Substitutions in a minibinder against a Lactobacillus bacteriocin immunity protein

The target was a bacteriocin immunity protein from Lactobacillus.

Target sequence: MFGKKNEKQIKFEIELKEVMANYEVKANPVLMHLLSEAKSKIDKNNSVQSVASNLAYKLKENFSEAELPKIVVEFQLKIEKYTAFGANGIVW

Starting binder sequence: SKKLIKRLKYVLRLAIYLLKYINKKKAVEFEKEIQKIIDKPGKFSDDQLEEIYEKILDIVFDILKNN

The two are predicted to dock like this:
């Protein structure tokens, strides 16, 4: 995989890693489990669109924005680019 | 499409949640402008909605970064 395809995966991985390192995130077992599942899928080379779509759905199903650290709500906004307008929208 | 409008409403809800504690006046103005788009869902193509979405993200993160 070369070019822009690798760039999207790298950006997503960096953003995901930053969120998982956050102290408030680490203190939430359900949140860490969902993020770790997404990390595992991206490490197995599943598409960013598929991983992001599934993660976005699970976060929305499990939490309101008031229950989440702000870094996670910002992350939810960032990953919508991978799901909303280049995908079939299955997660929504 | 109806699915894209629902996703835009969700994104708007998240964006307003983040902005309200930083600049409530700008958050209210932002919400009013985006609500005009949501109220007229058939006026925009999917490509136009995607472009609007990108502009929304740019504005939100610019505000968050500068405050």
């Amino acid at each position: 995989m070369f070019g822009k395809k690798n760039e999207k995966q790298i950006k997503f991985e960096i953003e995901l890693k930053e969120v998982m390192a956050n102290y408030e995130v680490k203190a939430n077992p359900v949140l860490m489990h969902l993020l770790s599942e997404a990390k595992s899928k991206i490490d197995k080379n599943n598409s960013v669109q598929s991983v992001a779509s599934n993660l976005a759905y699970k976060l929305k199903e499990n939490f309101s924005e008031a229950e989440l650290p702000k870094i996670v709500v910002e992350f939810q906004l960032k990953i919508e680019k991978y799901t909303a307008f280049g995908a079939n929208g299955i997660v929504w | 499409s109806k699915k894209l409008i629902k996703r835009l409403k969700y994104v708007l809800r998240l964006a307003i949640y983040l902005l309200k504690y930083i600049n409530k006046k700008k958050a209210v103005e932002f919400e009013k402008e985006i609500q005009k788009i949501i109220d007229k869902p058939g006026k925009f193509s999917d490509d136009q909605l995607e472009e609007i979405y990108e502009k929304i993200l740019d504005i939100v993160f610019d505000i968050l970064k500068n405050n």

All structures and changes in binding were predicted by computation, and none was checked by experiment.

(1) The first mutant combined Leu18Phe in the binder's helix 1 with Glu50Phe in helix 3. Leu18 had rested against target Lys70, Val73, Glu74 and Leu77, and Glu50 against target Phe85. The pair was predicted to leave binding essentially unchanged, so the starting design remained the incumbent, the best design so far. Phe18 kept the leucine's partners except Lys70, while Phe50 only grazed target Phe85 and Gly86. Neither ring appeared to find additional surface to cover.

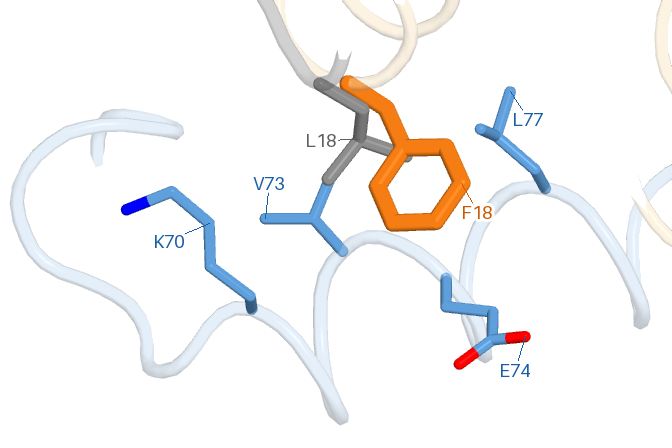
Leu18Phe beside target Lys70, Val73, Glu74 and Leu77, with the old side chain gray, the new one orange and target residues blue. The close-ups each come from a single predicted structure, whose polar contacts are dashed; some don't hold up in repeat predictions, and the text doesn't count them.

(2) Arg13Ala and Tyr21Met both altered helix 1, where Arg13 had formed a salt bridge with target Glu65 and Tyr21 had brushed target Lys70. Predicted binding after these substitutions was sharply reduced. The mutant could not be placed reliably on the target. Loss of the charge pair was a plausible cause, although neither substitution was tested alone.

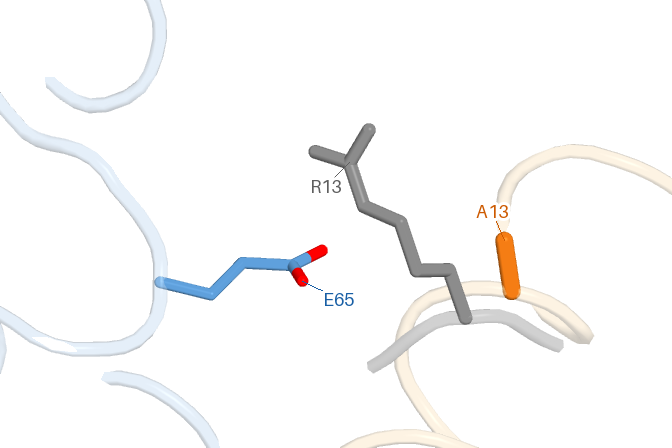
Arg13Ala beside target Glu65.

(3) Tyr10Ser in helix 1 accompanied Leu57Ile in helix 3. Tyr10 had touched target Lys60 and Trp92 and hydrogen-bonded to Gln76, while Leu57 had met target Lys81. Computationally, this mutant bound comparably to the incumbent and was not retained. Ser10 hydrogen-bonded to target Glu80, and Ile57 reached target Leu77, Glu80 and Lys81. These gains may have offset the loss of the ring.

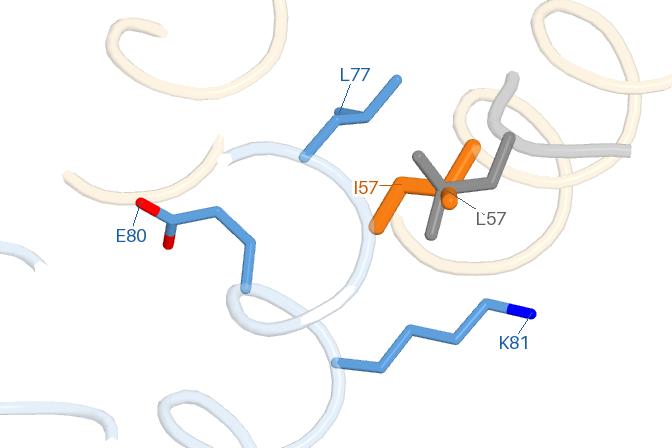
Leu57Ile with target Leu77, Glu80 and Lys81.

(4) Tyr17Asn and Leu18Asn replaced neighbors in helix 1. Tyr17 had covered target Glu65, Ala66 and Val73, and Leu18 the adjoining patch from Lys70 to Leu77. The substitutions rendered the binder far less potent in predicted binding. No dependable model of the complex emerged, possibly because short, polar amides could not bury the nonpolar surface around target Val73.

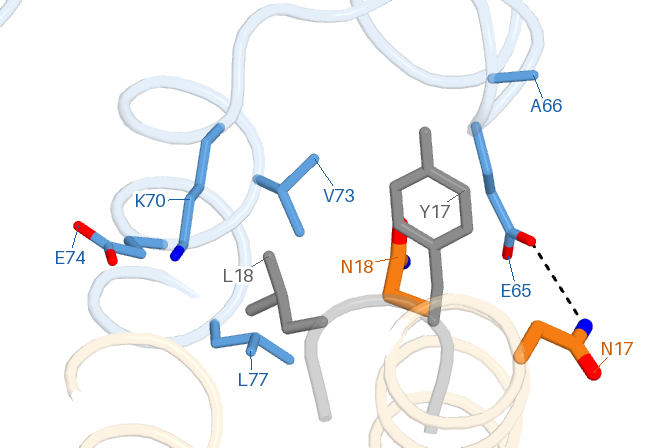
Tyr17Asn and Leu18Asn with target Glu65, Ala66, Lys70, Val73, Glu74 and Leu77.

(5) Tyr17Thr alone removed the ring that lay over target Glu65, Ala66 and Val73. The mutant's computed affinity was lower than the incumbent's. Its position on the target was uncertain, but the result suggested that a short, branched side chain could not span this patch.

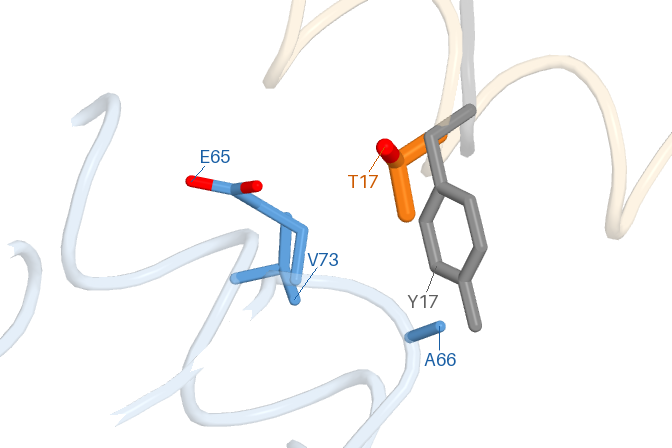
Tyr17Thr near target Glu65, Ala66 and Val73.

(6) Leu18Tyr was paired with Glu54Gln in helix 3. Leu18 had contacted target Lys70, Val73, Glu74 and Leu77, whereas Glu54 had no consistent partner on the target. The pair was predicted to strengthen binding greatly, and both substitutions passed into the new incumbent. Tyr18 lay against target Val73, Glu74 and Leu77 and added a hydrogen bond to Glu74, while Gln54 stayed out of the interface. The hydroxyl, which Phe18 had lacked, offered a likely explanation, but a contribution from Gln54 could not be excluded.

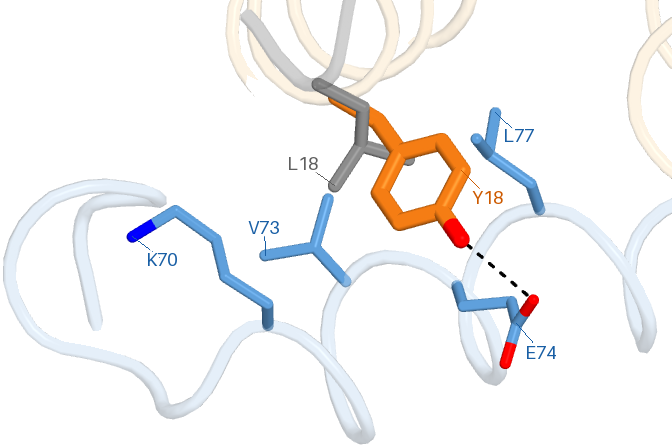
Leu18Tyr with target Lys70, Val73, Glu74 and Leu77.

(7) Tyr10Trp enlarged the binder ring that had touched target Lys60 and Trp92 and hydrogen-bonded to Gln76. Modelled binding after the substitution was much reduced. Trp10 contacted target Lys60, Ser64, Glu65, Leu68 and Gln76, but gave up both the hydrogen bond and Trp92. The broader footprint apparently did not compensate for the tyrosine's more specific fit.

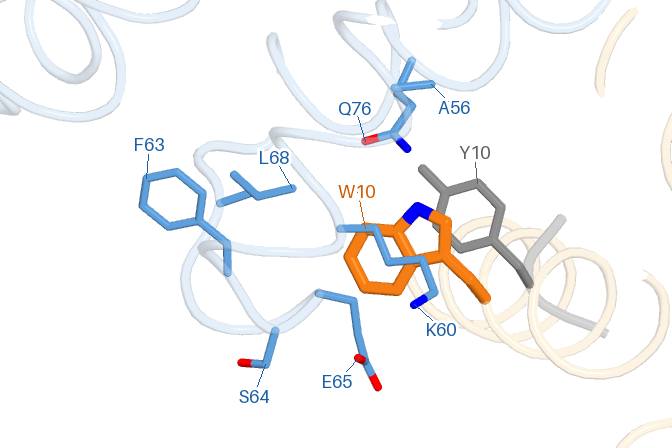
Tyr10Trp among target Ala56, Lys60, Phe63, Ser64, Glu65, Leu68 and Gln76.

(8) Tyr10Asn put a small amide in place of the same ring beside target Lys60, Gln76 and Trp92. In the calculations, this mutant bound very unfavorably compared with the incumbent. It adopted no well-defined binding position, so contacts could not explain the result. Lost packing may have mattered more here than with Ser10, which had been accompanied by Ile57.

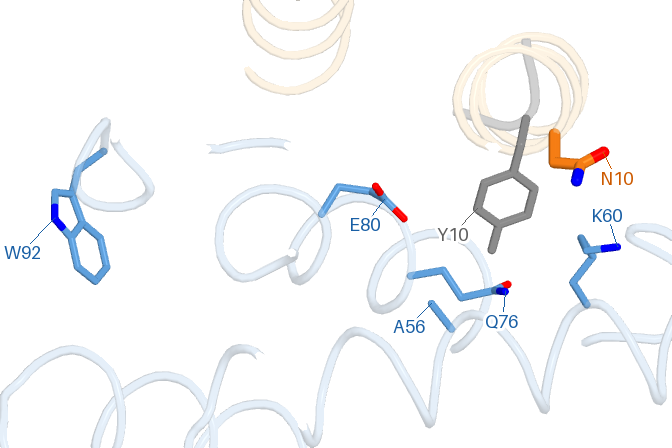
Tyr10Asn with target Ala56, Lys60, Gln76, Glu80 and Trp92.

(9) Tyr10Trp was next combined with Tyr21Asp. In the incumbent, Tyr10 engaged target Lys60, Gln76 and Trp92, and Tyr21 leaned on target Lys70. The pair made the binder much less potent in predicted binding. Trp10 retained Lys60 and Trp92 without bonding to Gln76, and Asp21 touched Lys70 but formed no salt bridge despite their opposite charges. The tryptophan alone could have accounted for the decline.

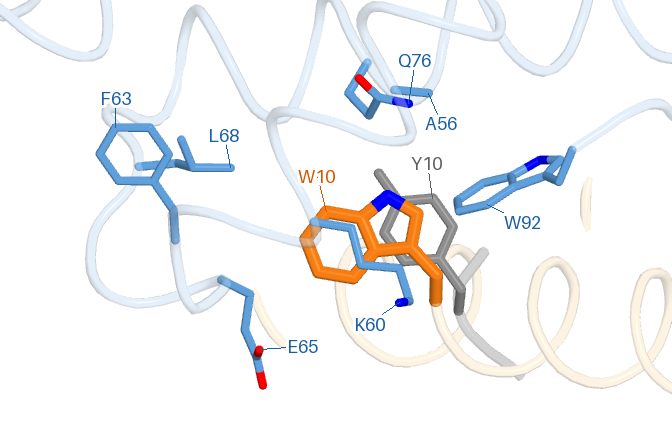
Tyr10Trp near target Ala56, Lys60, Phe63, Glu65, Leu68, Gln76 and Trp92.

(10) Another mutant joined Tyr10Trp, at the site facing target Lys60, Gln76 and Trp92, to Pro41Ala, at a binder loop position without lasting target contact. Its expected affinity was far below the incumbent's. Trp10 met target Lys60, Ser64 and Leu68, again without the Gln76 hydrogen bond. Ala41 remained outside the interface and provided no evident rescue.

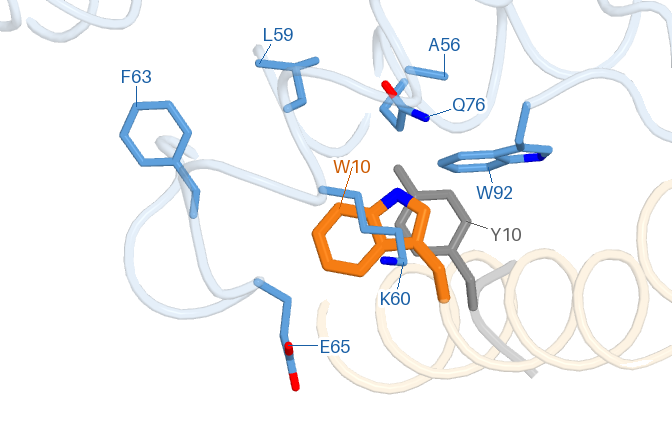
Tyr10Trp with target Ala56, Leu59, Lys60, Phe63, Glu65, Gln76 and Trp92.

(11) Tyr17Arg in helix 1 came with Tyr53Thr in helix 3. Tyr17 had covered target Glu65, Ala66, Lys70 and Val73, hydrogen-bonding to Lys70. Tyr53 had hydrogen-bonded to the side chain and backbone of target Glu80 and touched Phe85. The pair was predicted to weaken binding severely. The binder shifted on the target, with Arg17 bonding to the backbone of target Glu65 and Ala66 and Thr53 losing contact. Either substitution could have been responsible.

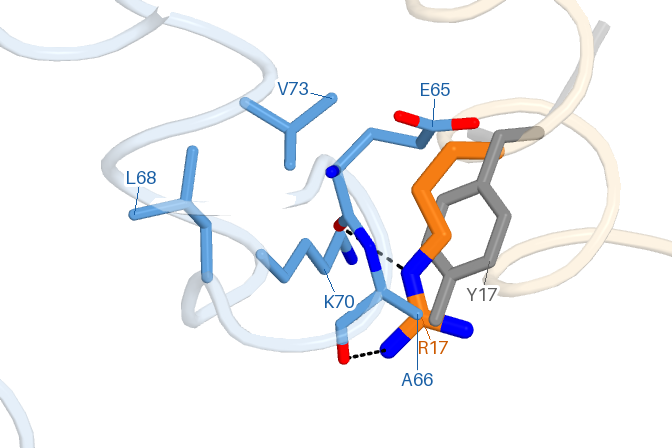
Tyr17Arg beside target Glu65, Ala66, Leu68, Lys70 and Val73.

(12) Tyr17Asn and Tyr21Asp removed the helix 1 rings that met target Lys70, the first of which also covered Glu65, Ala66 and Val73. Predicted binding after the change was greatly reduced. Asn17 reached only target Glu65, to which it hydrogen-bonded, while Asp21 still touched Lys70. As with threonine, a short residue at position 17 probably left too much surface uncovered, though Asp21 may have contributed.

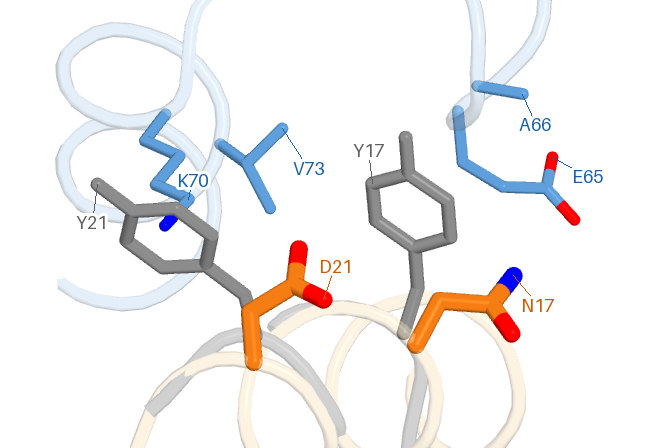
Tyr17Asn and Tyr21Asp with target Glu65, Ala66, Lys70 and Val73.

(13) Arg13Ala removed the salt bridge to target Glu65, and Glu50Asp shortened a side chain that had rested on target Phe85. Computationally, this mutant bound far less favorably than the incumbent. Ala13 scarcely reached Glu65, and Asp50 made only glancing contact with target Asn88. Both mutants lacking Arg13 had thus fared poorly, implicating the salt bridge without isolating it.

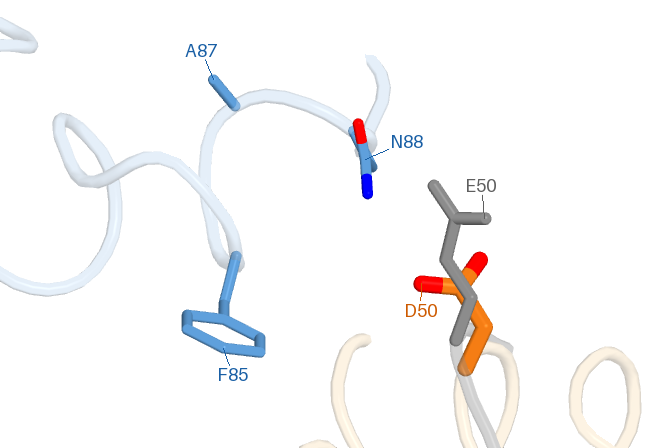
Glu50Asp near target Phe85, Ala87 and Asn88.

(14) Tyr53Thr was then made alone, replacing the binder tyrosine that engaged target Glu80 and Phe85. It rendered the binder less potent in modelled binding. Thr53 held no persistent contact, and binder Val60 lost touch with target Leu77. Threonine also carries a hydroxyl, but was presumably too short to deliver it to Glu80.

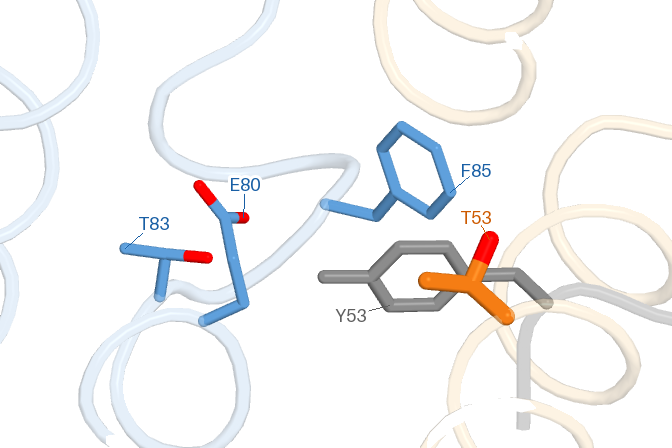
Tyr53Thr with target Glu80, Thr83 and Phe85.

(15) Phe61Gln replaced a helix 3 ring that had lain against target Leu77, Lys78 and Lys81. The mutant's predicted affinity was higher, and it became the incumbent, carrying Gln61 alongside Tyr18 and Gln54. Gln61 stayed against target Lys81 and hydrogen-bonded to it and to the backbone of Leu77. An amide, which can both donate and accept hydrogen bonds, probably suited this lysine-flanked site better than a nonpolar ring.

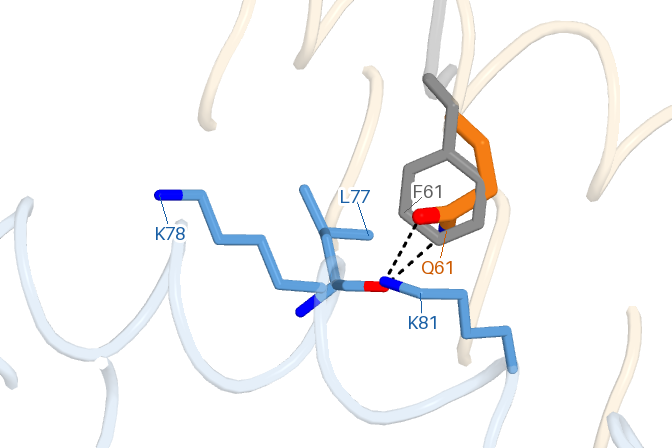
Phe61Gln beside target Leu77, Lys78 and Lys81.

(16) Tyr17Arg alone replaced the tyrosine that covered target Glu65, Ala66 and Val73 and bonded to Lys70. It was predicted to leave binding about the same and was not carried forward. Arg17 lost Lys70 but kept the other partners and hydrogen-bonded to the backbone of target Ala66. Its long side chain apparently stood in for the ring, suggesting that the decline in mutant 11 owed more to Tyr53Thr or to the combination.

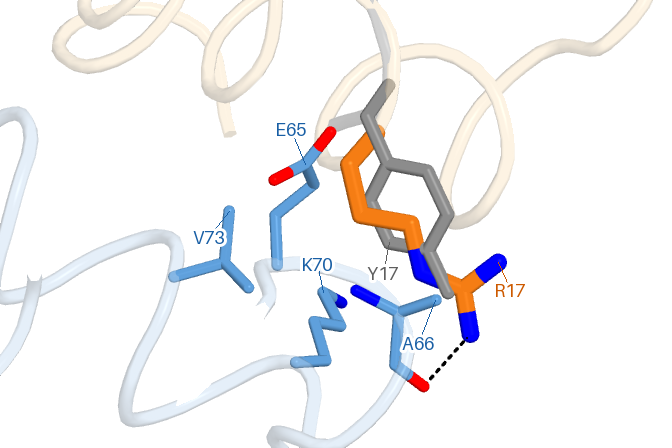
Tyr17Arg with target Glu65, Ala66, Lys70 and Val73.

(17) Lys3Tyr, early in helix 1, was combined with Tyr17Arg. Lys3 had only skimmed target Phe85, whereas Tyr17 had spanned target Glu65, Ala66, Lys70 and Val73. Computed binding after these substitutions was essentially unchanged, and the incumbent stood. Arg17 again covered Glu65, Ala66 and Val73. Tyr3 merely brushed target Ile90 and was probably too peripheral to matter.

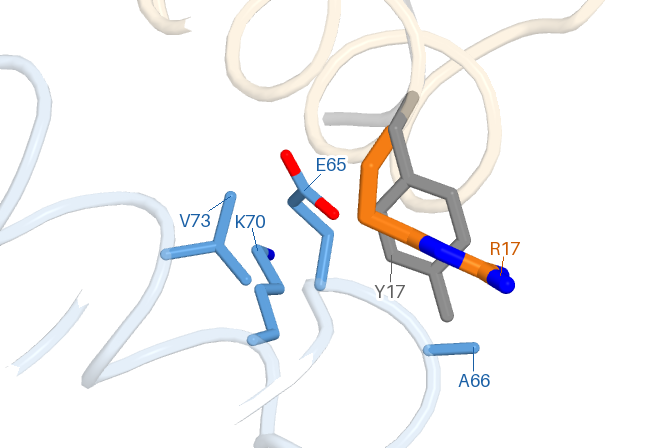
Tyr17Arg near target Glu65, Ala66, Lys70 and Val73.

(18) Lys6Ser and Tyr10Trp lay a turn apart in helix 1. Lys6 had no stable target partner, while Tyr10 had touched target Lys60 and bonded to Gln76. The mutant was calculated to bind unfavorably compared with the incumbent. Ser6 hydrogen-bonded to target Lys60, and Trp10 met target Leu59, Lys60, Ser64 and Leu68. Losing the bond to Gln76, along with that between binder Gln61 and target Lys81, may have outweighed these gains.

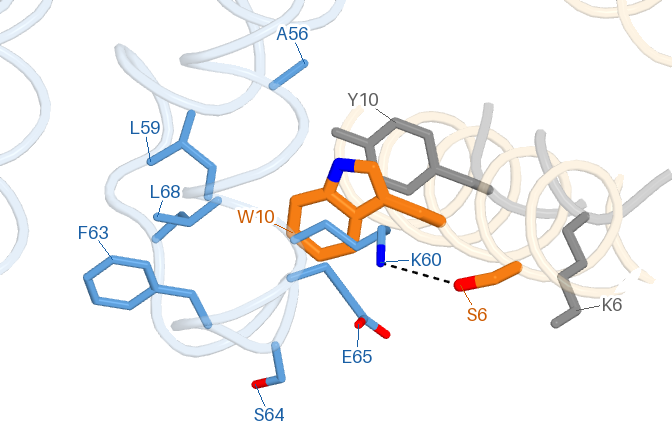
Lys6Ser and Tyr10Trp with target Ala56, Leu59, Lys60, Phe63, Ser64, Glu65 and Leu68.

(19) Phe30Gln changed a residue in the binder's helix 2 that made no sustained contact with the target. It left the binder far less potent in predicted binding. Gln30 also stayed clear of the target, yet binder Arg13 lost its salt bridge to target Glu65. The effect was presumably indirect: the phenylalanine may have helped hold the binding helices in place.

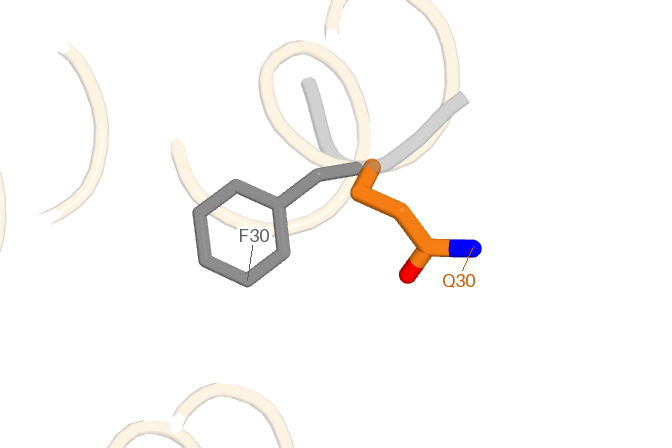
Phe30Gln, with no target residue near enough to be drawn.

The best design overall was mutant 15, carrying Leu18Tyr, Glu54Gln and Phe61Gln. It was predicted to bind far better than the starting design, and its interface was modelled with confidence.

Final binder sequence: SKKLIKRLKYVLRLAIYYLKYINKKKAVEFEKEIQKIIDKPGKFSDDQLEEIYQKILDIVQDILKNN

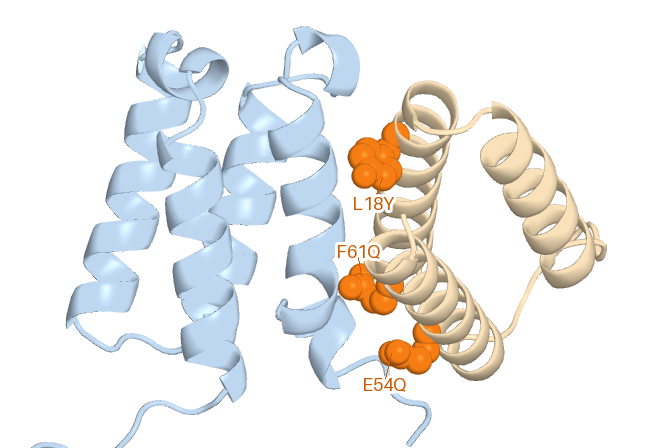
The final complex, with the target pale blue, the binder pale orange and the side chains that differ from the start as orange spheres.

The predictions favored a binder that presented helices 1 and 3 to the target, with nonpolar contacts surrounded by hydrogen bonds and salt bridges. Binder Leu14, Val60 and Leu64 gathered around target Leu77, Val11 and Leu57 lay against target Glu80, and Arg7 and Arg13 paired with target Glu80 and Glu65, respectively. Tyrosine appeared best where a side chain could both cover surface and reach a polar partner: position 10 for target Gln76, position 18 for Glu74 and position 53 for Glu80. Binder position 17 called for a large side chain, either tyrosine or arginine, and position 61 favored glutamine over phenylalanine beside target Lys81.

The predictions disfavored tryptophan or asparagine at binder position 10, short side chains at 17 and 53, and glutamine in place of Phe30, even though that residue lay outside the interface. Removing Arg13 also appeared costly, on the evidence of paired substitutions only. Adding aromatic rings at the peripheral positions 3 and 50 brought no evident benefit.